# Mutating a nanobody against a DUF4160 domain-containing protein

The target is a DUF4160 domain-containing protein from Bacteroidota.

Target sequence: MNSSRIVISDGTYFYTSHTSKARTTCTDELLMPKIYEYLGYVLFIYTDDHMPIHVHVQYAEYESKVELHFEDEVLTLKVRKIRGVKLLPASNQKEINRFIENYAQGIVDKWVKIHVLKTKVKNEKITKKM

Starting nanobody, numbered sequentially along the chain: QVQLVESGGGLVQAGGSLRLSCAASGFTSNVFAMRWYRQAPGKEREWVAAIIPSFGRIYYADSVKGRFTISRDNAKNTVYLQMNSLKPEDTAVYYCNVLKTTSRGGFEDYWGQGTQVTVSA

The two are predicted to dock like this:
């Protein structure tokens, strides 16, 4: 089992789970809270502090990291491969990118709550197709 | 070296107002967030308000929403907390905090010494 620990500013800490098997042995909601569920996609954010703003998307056995880049209020998404994990198929990535663009404000707010405010976020299940 | 100095605290009756200031010196690039926290006697420090300059976003804790306003003056590197309709439960030491991004993409905290706010019934 490979894990690392993150120290929060008040001296508490959590173990991170960066391997697929280790992801289920810690309190996953504290380490990678879900923020949205949409048409079988699960969007979640790791609790470690790191720029740029990003969200993880899980779909079946696939996972992608999507970075949100803002320049002059224009959003650009950049999809990143995670070592050892298959990227979402192109059609699924296109579909979830559309969702991310439509929900970008909510994603940024939840990211800020997690990393900047250190407050809890709610998972939201979205049933309306984009 | 970044230093934060809070001012504007004091004693005020319930329903009154105070304006806290936080002057940042030792100019720092890569300021990601400017925040106010408070700590009441016997309680843990709690977040109150935040401003994220790069996004122009402002956030408030539910307990202060609608009564407190965070703002900043870019030219003076100063963050303000306008506190209106004060209640005895707002009594606390108020801390200014600056969150910087590091070259590795992480975050680093800077804290002020705090300023006492006391709200009497």
């Amino acid at each position: 089992m490979n894990s690392s620990r993150i120290v929060i500013s008040d001296g508490t800490y959590f173990y991170t789970s960066h391997t697929s098997k280790a992801r289920t042995t810690c309190t996953d909601e504290l380490l990678m809270p879900k923020i949205y569920e949409y048409l079988g996609y699960v969007l979640f954010i790791y609790t470690d502090d790191h720029m740029p703003i990003h969200v993880h998307v899980q779909y079946a056995e696939y996972e992608s990291k999507v970075e949100l880049h803002f320049e002059d209020e224009v959003l650009t998404l950049k999809v990143r491969k995670i070592r050892g994990v298959k990227l979402l198929p192109a059609s699924n990535q296109k579909e979830i990118n559309r969702f991310i663009e439509n929900y970008a404000q909510g994603i940024v707010d939840k990211w800020v709550k997690i990393h900047v405010l250190k407050t809890k976020v709610k998972n939201e299940k979205i049933t309306k197709k984009m | 070296q970044v230093q934060l100095v809070e001012s504007g605290g004091g004693l005020v009756q319930a329903g009154g107002s105070l304006r806290l200031s936080c002057a940042a010196s030792g100019f720092t690039s890569n300021v990601f967030a400017m925040r106010w926290y408070r700590q009441a006697p016997g309680k843990e420090r709690e977040w109150v308000a935040a401003i994220i300059p790069s996004f122009g976003r402002i956030y408030y804790a539910d307990s202060v929403k609608g009564r407190f306003t965070i703002s900043r003056d870019n030219a003076k590197n100063t963050v303000y907390l306008q506190m209106n309709s004060l209640k005895p439960e707002d009594t606390a030491v108020y801390y200014c905090n600056v969150l910087k991004t590091t070259s590795r993409g992480g975050f680093e905290d800077y804290w002020g010494q705090g300023t006492q706010v006391t709200v009497s019934a």

All structures and binding outcomes described here were computed by a predictive model rather than measured.

## Step 1: tryptophan in place of Arg57

This mutation in the nanobody's CDR2 increased predicted affinity. Arginine had formed a hydrogen bond with target Gln105 and a salt bridge with target Asp109. Tryptophan instead lay against both, and against Val108 on the same helix, while nanobody Tyr59 gained contact with target Lys113. A broad ring may suit this surface better than a flexible, charged chain. The variant became the parent sequence, the basis for further mutations and comparisons.

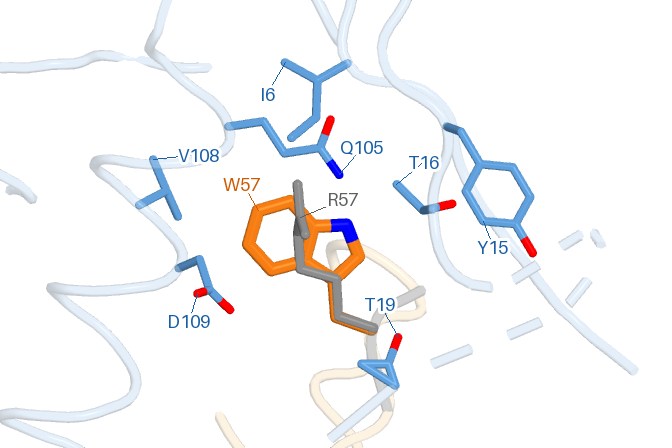
Tryptophan (orange) in place of Arg57 (gray), beside target Gln105, Val108 and Asp109 (blue). Throughout, dashed lines are the polar contacts of just the one model drawn; the description keeps to bonds found in a majority of the models.

## Step 2: serine in place of Ile52, arginine in place of Tyr59

This CDR2 pair was predicted to be severely damaging and was discarded. Ile52 had rested on target Val112, while Tyr59 had hydrogen-bonded to target Asp109 and covered Val112, Lys113 and Leu117. The variant could not be placed reliably. Both mutations removed hydrophobic surface, but their effects could not be separated.

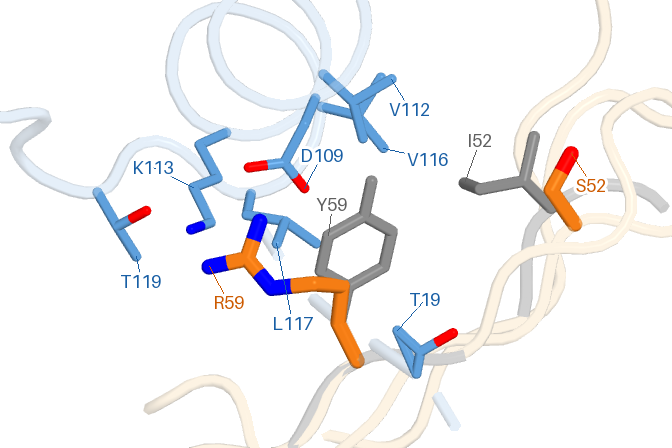
Serine and arginine in place of Ile52 and Tyr59, near target Asp109, Val112 and Leu117.

## Step 3: threonine in place of Tyr59

Predicted affinity fell sharply, no dependable complex emerged, and the parent sequence stayed. Threonine retains a hydroxyl but is probably too short to reach target Asp109 or span Val112 and Leu117 as tyrosine had.

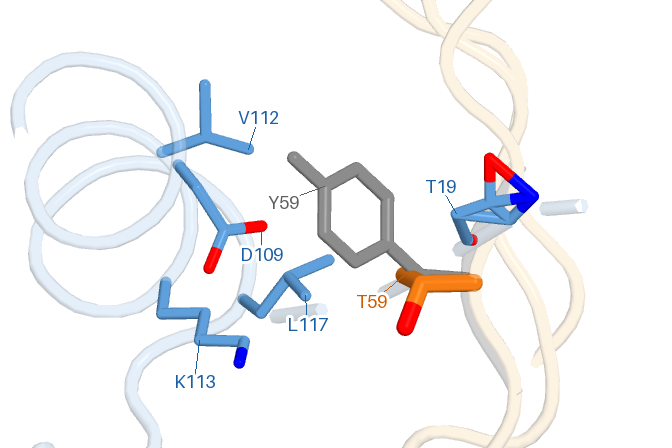
Threonine in place of Tyr59, near target Asp109, Val112 and Leu117.

## Step 4: lysine in place of Phe55

This CDR2 variant was a poorer predicted binder and was dropped. Phenylalanine had nestled against target Ile53, Phe70 and Val108, whereas lysine hydrogen-bonded to the Phe70 backbone. The nanobody shifted: its Trp57 traded target Gln105 and Asp109 for Ile53, and its Tyr59 left target Lys113. The polar bond apparently could not replace the hydrophobic contacts.

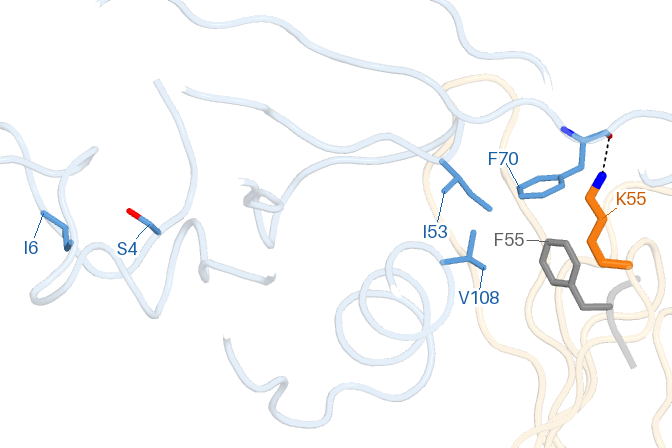
Lysine in place of Phe55, beside target Ile53, Phe70 and Val108.

## Step 5: isoleucine in place of Phe32, serine in place of Arg35, phenylalanine in place of Gly56, tryptophan in place of Tyr59

Together these greatly decreased predicted affinity and were rejected. In CDR1, Phe32 had contacted target Met51, Trp111, Val112 and Val116, and Arg35 had hydrogen-bonded to the Val116 backbone. In CDR2, Gly56 had lacked a steady partner, while Tyr59 had bonded to target Asp109. The variant's placement was uncertain, and no single mutation could be blamed.

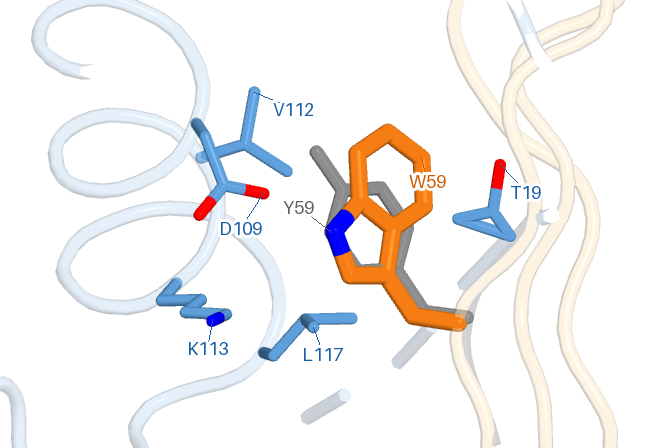
Tryptophan in place of Tyr59, near target Asp109, Val112 and Leu117.

## Step 6: lysine in place of Ile52

The result was a far poorer predicted binder, with no trustworthy binding geometry, so isoleucine stayed. It had sat against target Val112, a nonpolar spot where lysine's charge would probably be costly to bury.

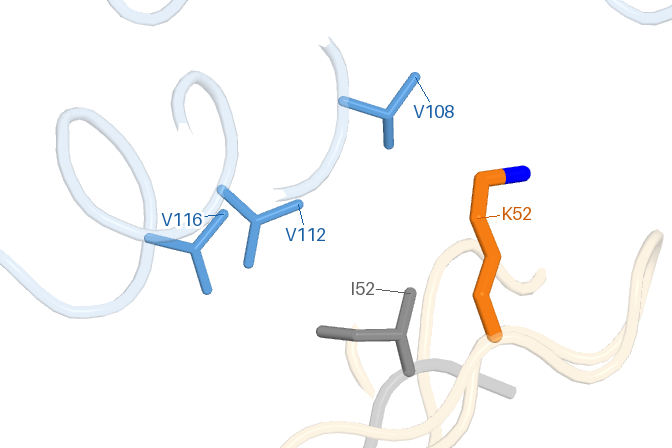
Lysine in place of Ile52, near target Val108, Val112 and Val116.

## Step 7: asparagine in place of Phe55

Predicted affinity dropped steeply, the complex became uncertain, and the mutation was discarded. A small polar amide is presumably a poor match for target Ile53, Phe70 and Val108. Lysine may have cost less because it could reach the Phe70 backbone.

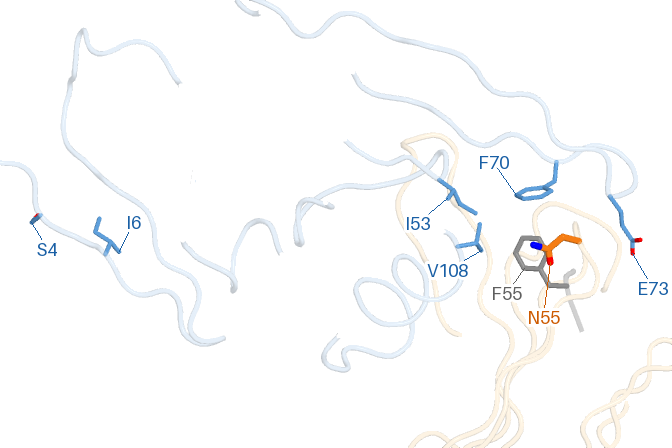
Asparagine in place of Phe55, near target Ile53, Phe70 and Val108.

## Step 8: valine in place of Ala33, methionine in place of Ser54, glycine in place of Phe55, glutamate in place of Gly105

This set was predicted to be highly damaging and was not kept. Ala33 in CDR1 had only grazed target Val116, and Ser54 in CDR2 had no lasting contact. Removing the Phe55 ring was a plausible cause, as was altering Gly105 in CDR3, whose backbone had hydrogen-bonded to that of target Met51. No reliable complex was available to help distinguish them.

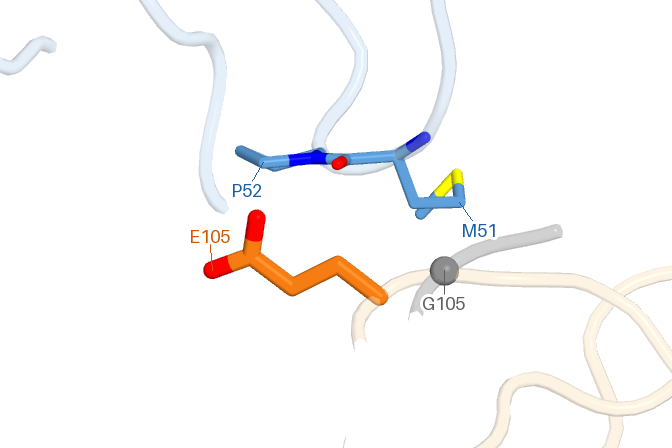
Glutamate in place of Gly105, near target Met51 and Pro52.

## Step 9: tyrosine in place of Arg35

A large decrease in predicted affinity followed, with no settled placement, and the parent sequence was retained. Arginine's long, flexible side chain had donated a hydrogen bond to the target's Val116 backbone, a geometry that a rigid ring probably could not reproduce.

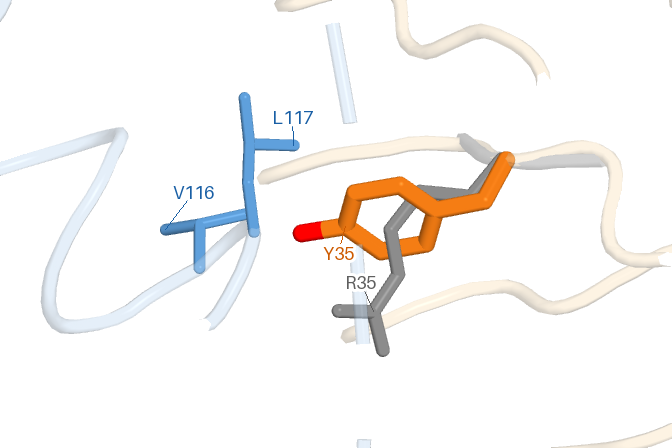
Tyrosine in place of Arg35, near target Val116 and Leu117.

## Step 10: isoleucine in place of Phe32, arginine in place of Gly106

This pair was predicted to be advantageous and entered the parent sequence. Isoleucine only brushed target Met51 and Val116, where phenylalanine had made fuller contact. In CDR3, Gly106 had skimmed target Asp49, but arginine found no steady partner. The nanobody shifted, its Phe107 gaining target His115 and its Tyr59 losing target Lys113. These contacts did not clearly explain the gain or credit either mutation.

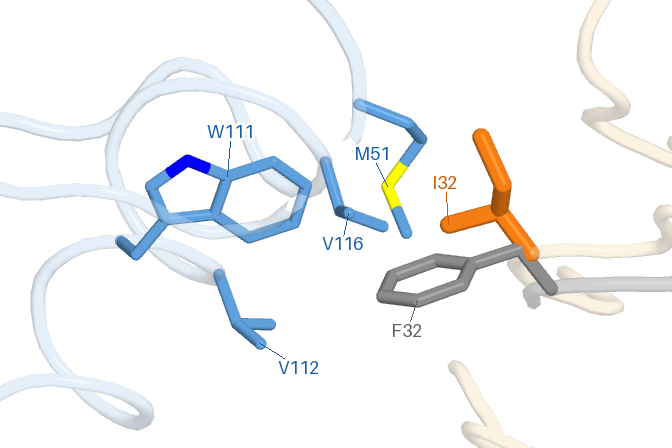
Isoleucine in place of Phe32, beside target Met51, Trp111, Val112 and Val116.

## Step 11: phenylalanine in place of Arg35, leucine in place of Phe55, valine in place of Trp57, valine in place of Phe107

The combination gave a much poorer predicted binder and was abandoned. It removed the arginine bonded to target Val116 and shrank the aromatic side chains covering target Ile53, Val108 and Trp111. No credible complex formed, suggesting that hydrophobic character alone was not enough, though individual effects were unresolved.

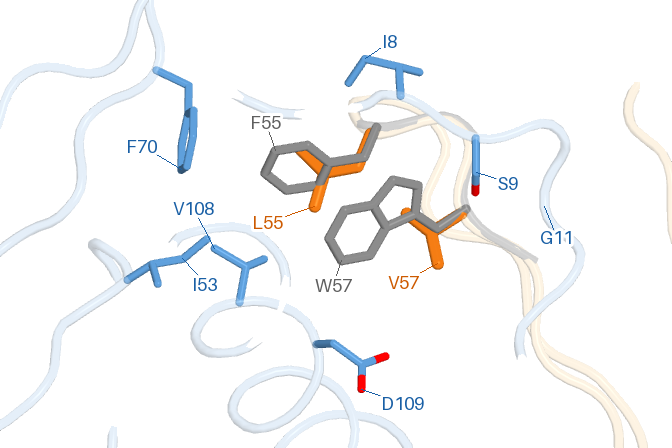
Leucine and valine in place of Phe55 and Trp57, near target Ile53, Phe70, Val108 and Asp109.

## Step 12: leucine in place of Phe107

Predicted affinity decreased, so this CDR3 position kept phenylalanine. Its ring had lain against target His50, Trp111 and His115. In a shifted complex, leucine instead contacted target Asp49 and formed a hydrogen bond with it between backbones. That aromatic cluster seems to prefer an aromatic partner.

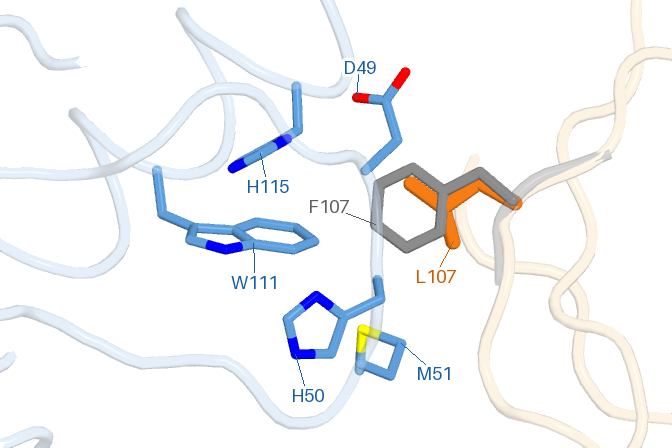
Leucine in place of Phe107, beside target Asp49, His50, Trp111 and His115.

## Step 13: leucine in place of Ile58, valine in place of Thr101

These mutations were predicted to be tolerated, leaving modelled affinity about the same, and were not carried forward. The nanobody moved, and CDR2 position 58 lost its faint contact with target Thr12. In CDR3, valine rested on target Met51 just as the similarly shaped threonine had.

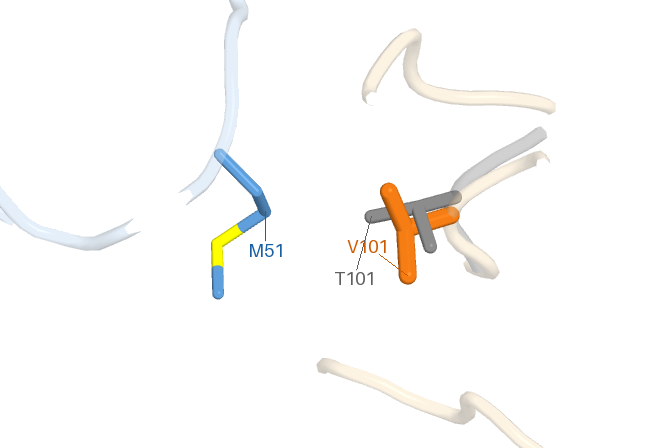
Valine in place of Thr101, beside target Met51.

## Step 14: lysine in place of Gly56, leucine in place of Tyr59

Predicted affinity was greatly reduced, the placement was unreliable, and neither mutation was kept. Gly56 had only grazed target Gly11. Leucine could not supply tyrosine's hydrogen bond to target Asp109, a likely cause, although lysine may have contributed.

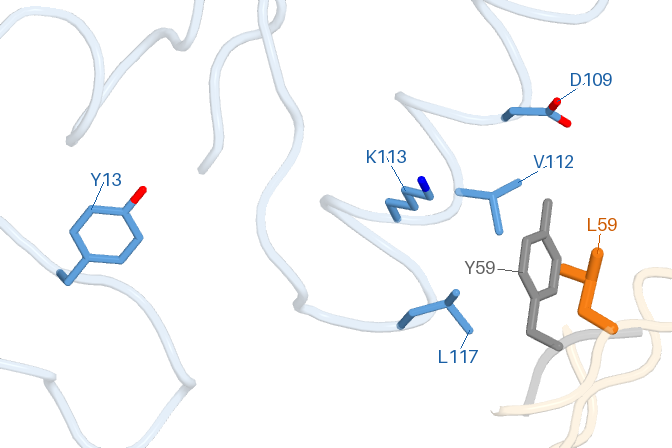
Leucine in place of Tyr59, near target Asp109, Val112 and Leu117.

## Step 15: phenylalanine in place of Ala33, leucine in place of Arg35

This CDR1 pair was predicted to be strongly damaging and was set aside. Phenylalanine reached target Trp111, Val112 and Val116, far more than alanine had, but leucine lost the backbone bond and only skimmed target Val116 and Leu117. The nanobody shifted: its Tyr59 pressed closer to target Asp109, while its Trp57 left that residue and its Ile52 left target Val112. The added contacts apparently did not offset those lost.

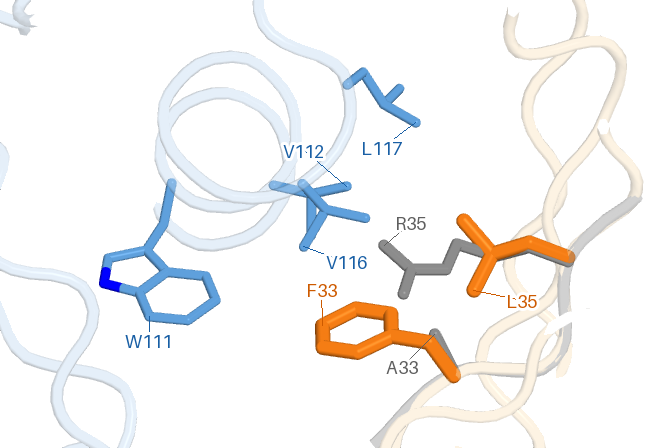
Phenylalanine and leucine in place of Ala33 and Arg35, beside target Trp111, Val112, Val116 and Leu117.

## Step 16: valine in place of Phe55, glutamine in place of Trp57, glutamate in place of Ile58, aspartate in place of Leu99

This variant was a far poorer predicted binder, had no well-defined placement, and was rejected. It lacked both CDR2 rings around target Val108, and put charges where Ile58 had brushed target Thr12 and CDR3's Leu99 had met target Val116. Lost hydrophobic contact was a plausible shared cause.

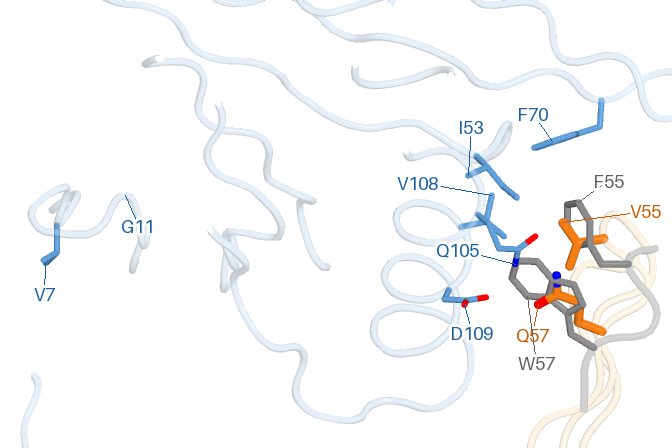
Valine and glutamine in place of Phe55 and Trp57, near target Ile53, Phe70, Gln105 and Val108.

## Step 17: threonine in place of Val31, lysine in place of Ser54, leucine in place of Ile58, proline in place of Ser103

Predicted affinity increased, and the whole set joined the parent sequence. The nanobody shifted, and Lys54, unlike serine, lay against target Phe70 and hydrogen-bonded to its backbone. Thr31 in CDR1 and Pro103 in CDR3 had no steady contacts, like their predecessors, and Leu58 lost the light touch on target Thr12. Lysine was a plausible contributor, adding its bond with Phe55 still in place, but it was never tested alone.

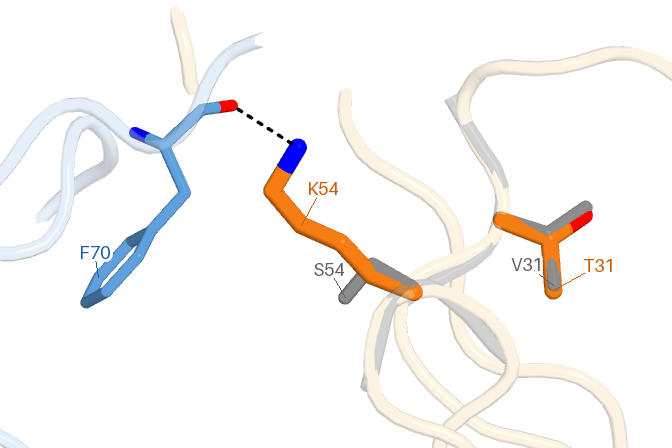
Lysine and threonine in place of Ser54 and Val31, shown with target Phe70.

## The resulting nanobody

The best design carried the mutations of steps 1, 10 and 17: QVQLVESGGGLVQAGGSLRLSCAASGFTSNTIAMRWYRQAPGKEREWVAAIIPKFGWLYYADSVKGRFTISRDNAKNTVYLQMNSLKPEDTAVYYCNVLKTTPRGRFEDYWGQGTQVTVSA

It was a far better predicted binder than the starting nanobody, although its modelled interface was only moderately certain.

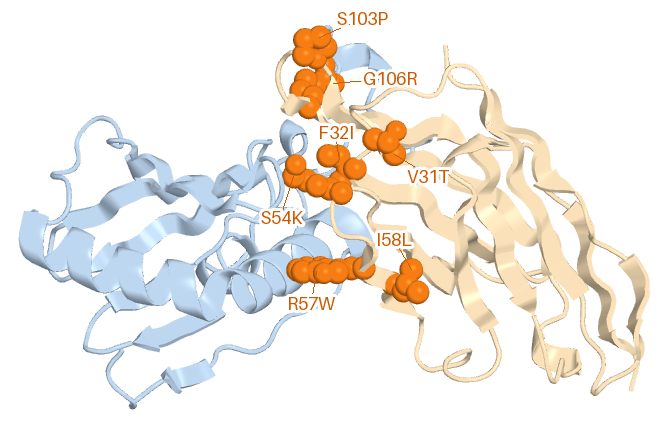
The final complex, with the target pale blue, the nanobody pale orange and the mutated side chains as orange spheres.

## What this target wants from a binder

The predictions favored hydrophobic and aromatic coverage of the target helix from Gln105 to Leu117. In the nanobody, that meant Trp57 over target Gln105, Val108 and Asp109, Phe55 against target Ile53, Phe70 and Val108, and Phe107 beside target Trp111 and His115. Nanobody Ile52, Leu99 and framework Trp47 supplied nonpolar partners for target Val112, Val116 and Leu117, respectively.

The favored polar contacts needed the right reach: nanobody Tyr59 to target Asp109, Arg35 to the target's Val116 backbone and, less certainly, Lys54 to its Phe70 backbone. Nanobody Gly105 paired with the backbone of target Met51.

The predictions argued against polar or charged side chains at nanobody positions 52 and 55, and against trading Phe107 for leucine. Every variant that replaced Arg35 or Tyr59 was a far poorer predicted binder, so both are best preserved.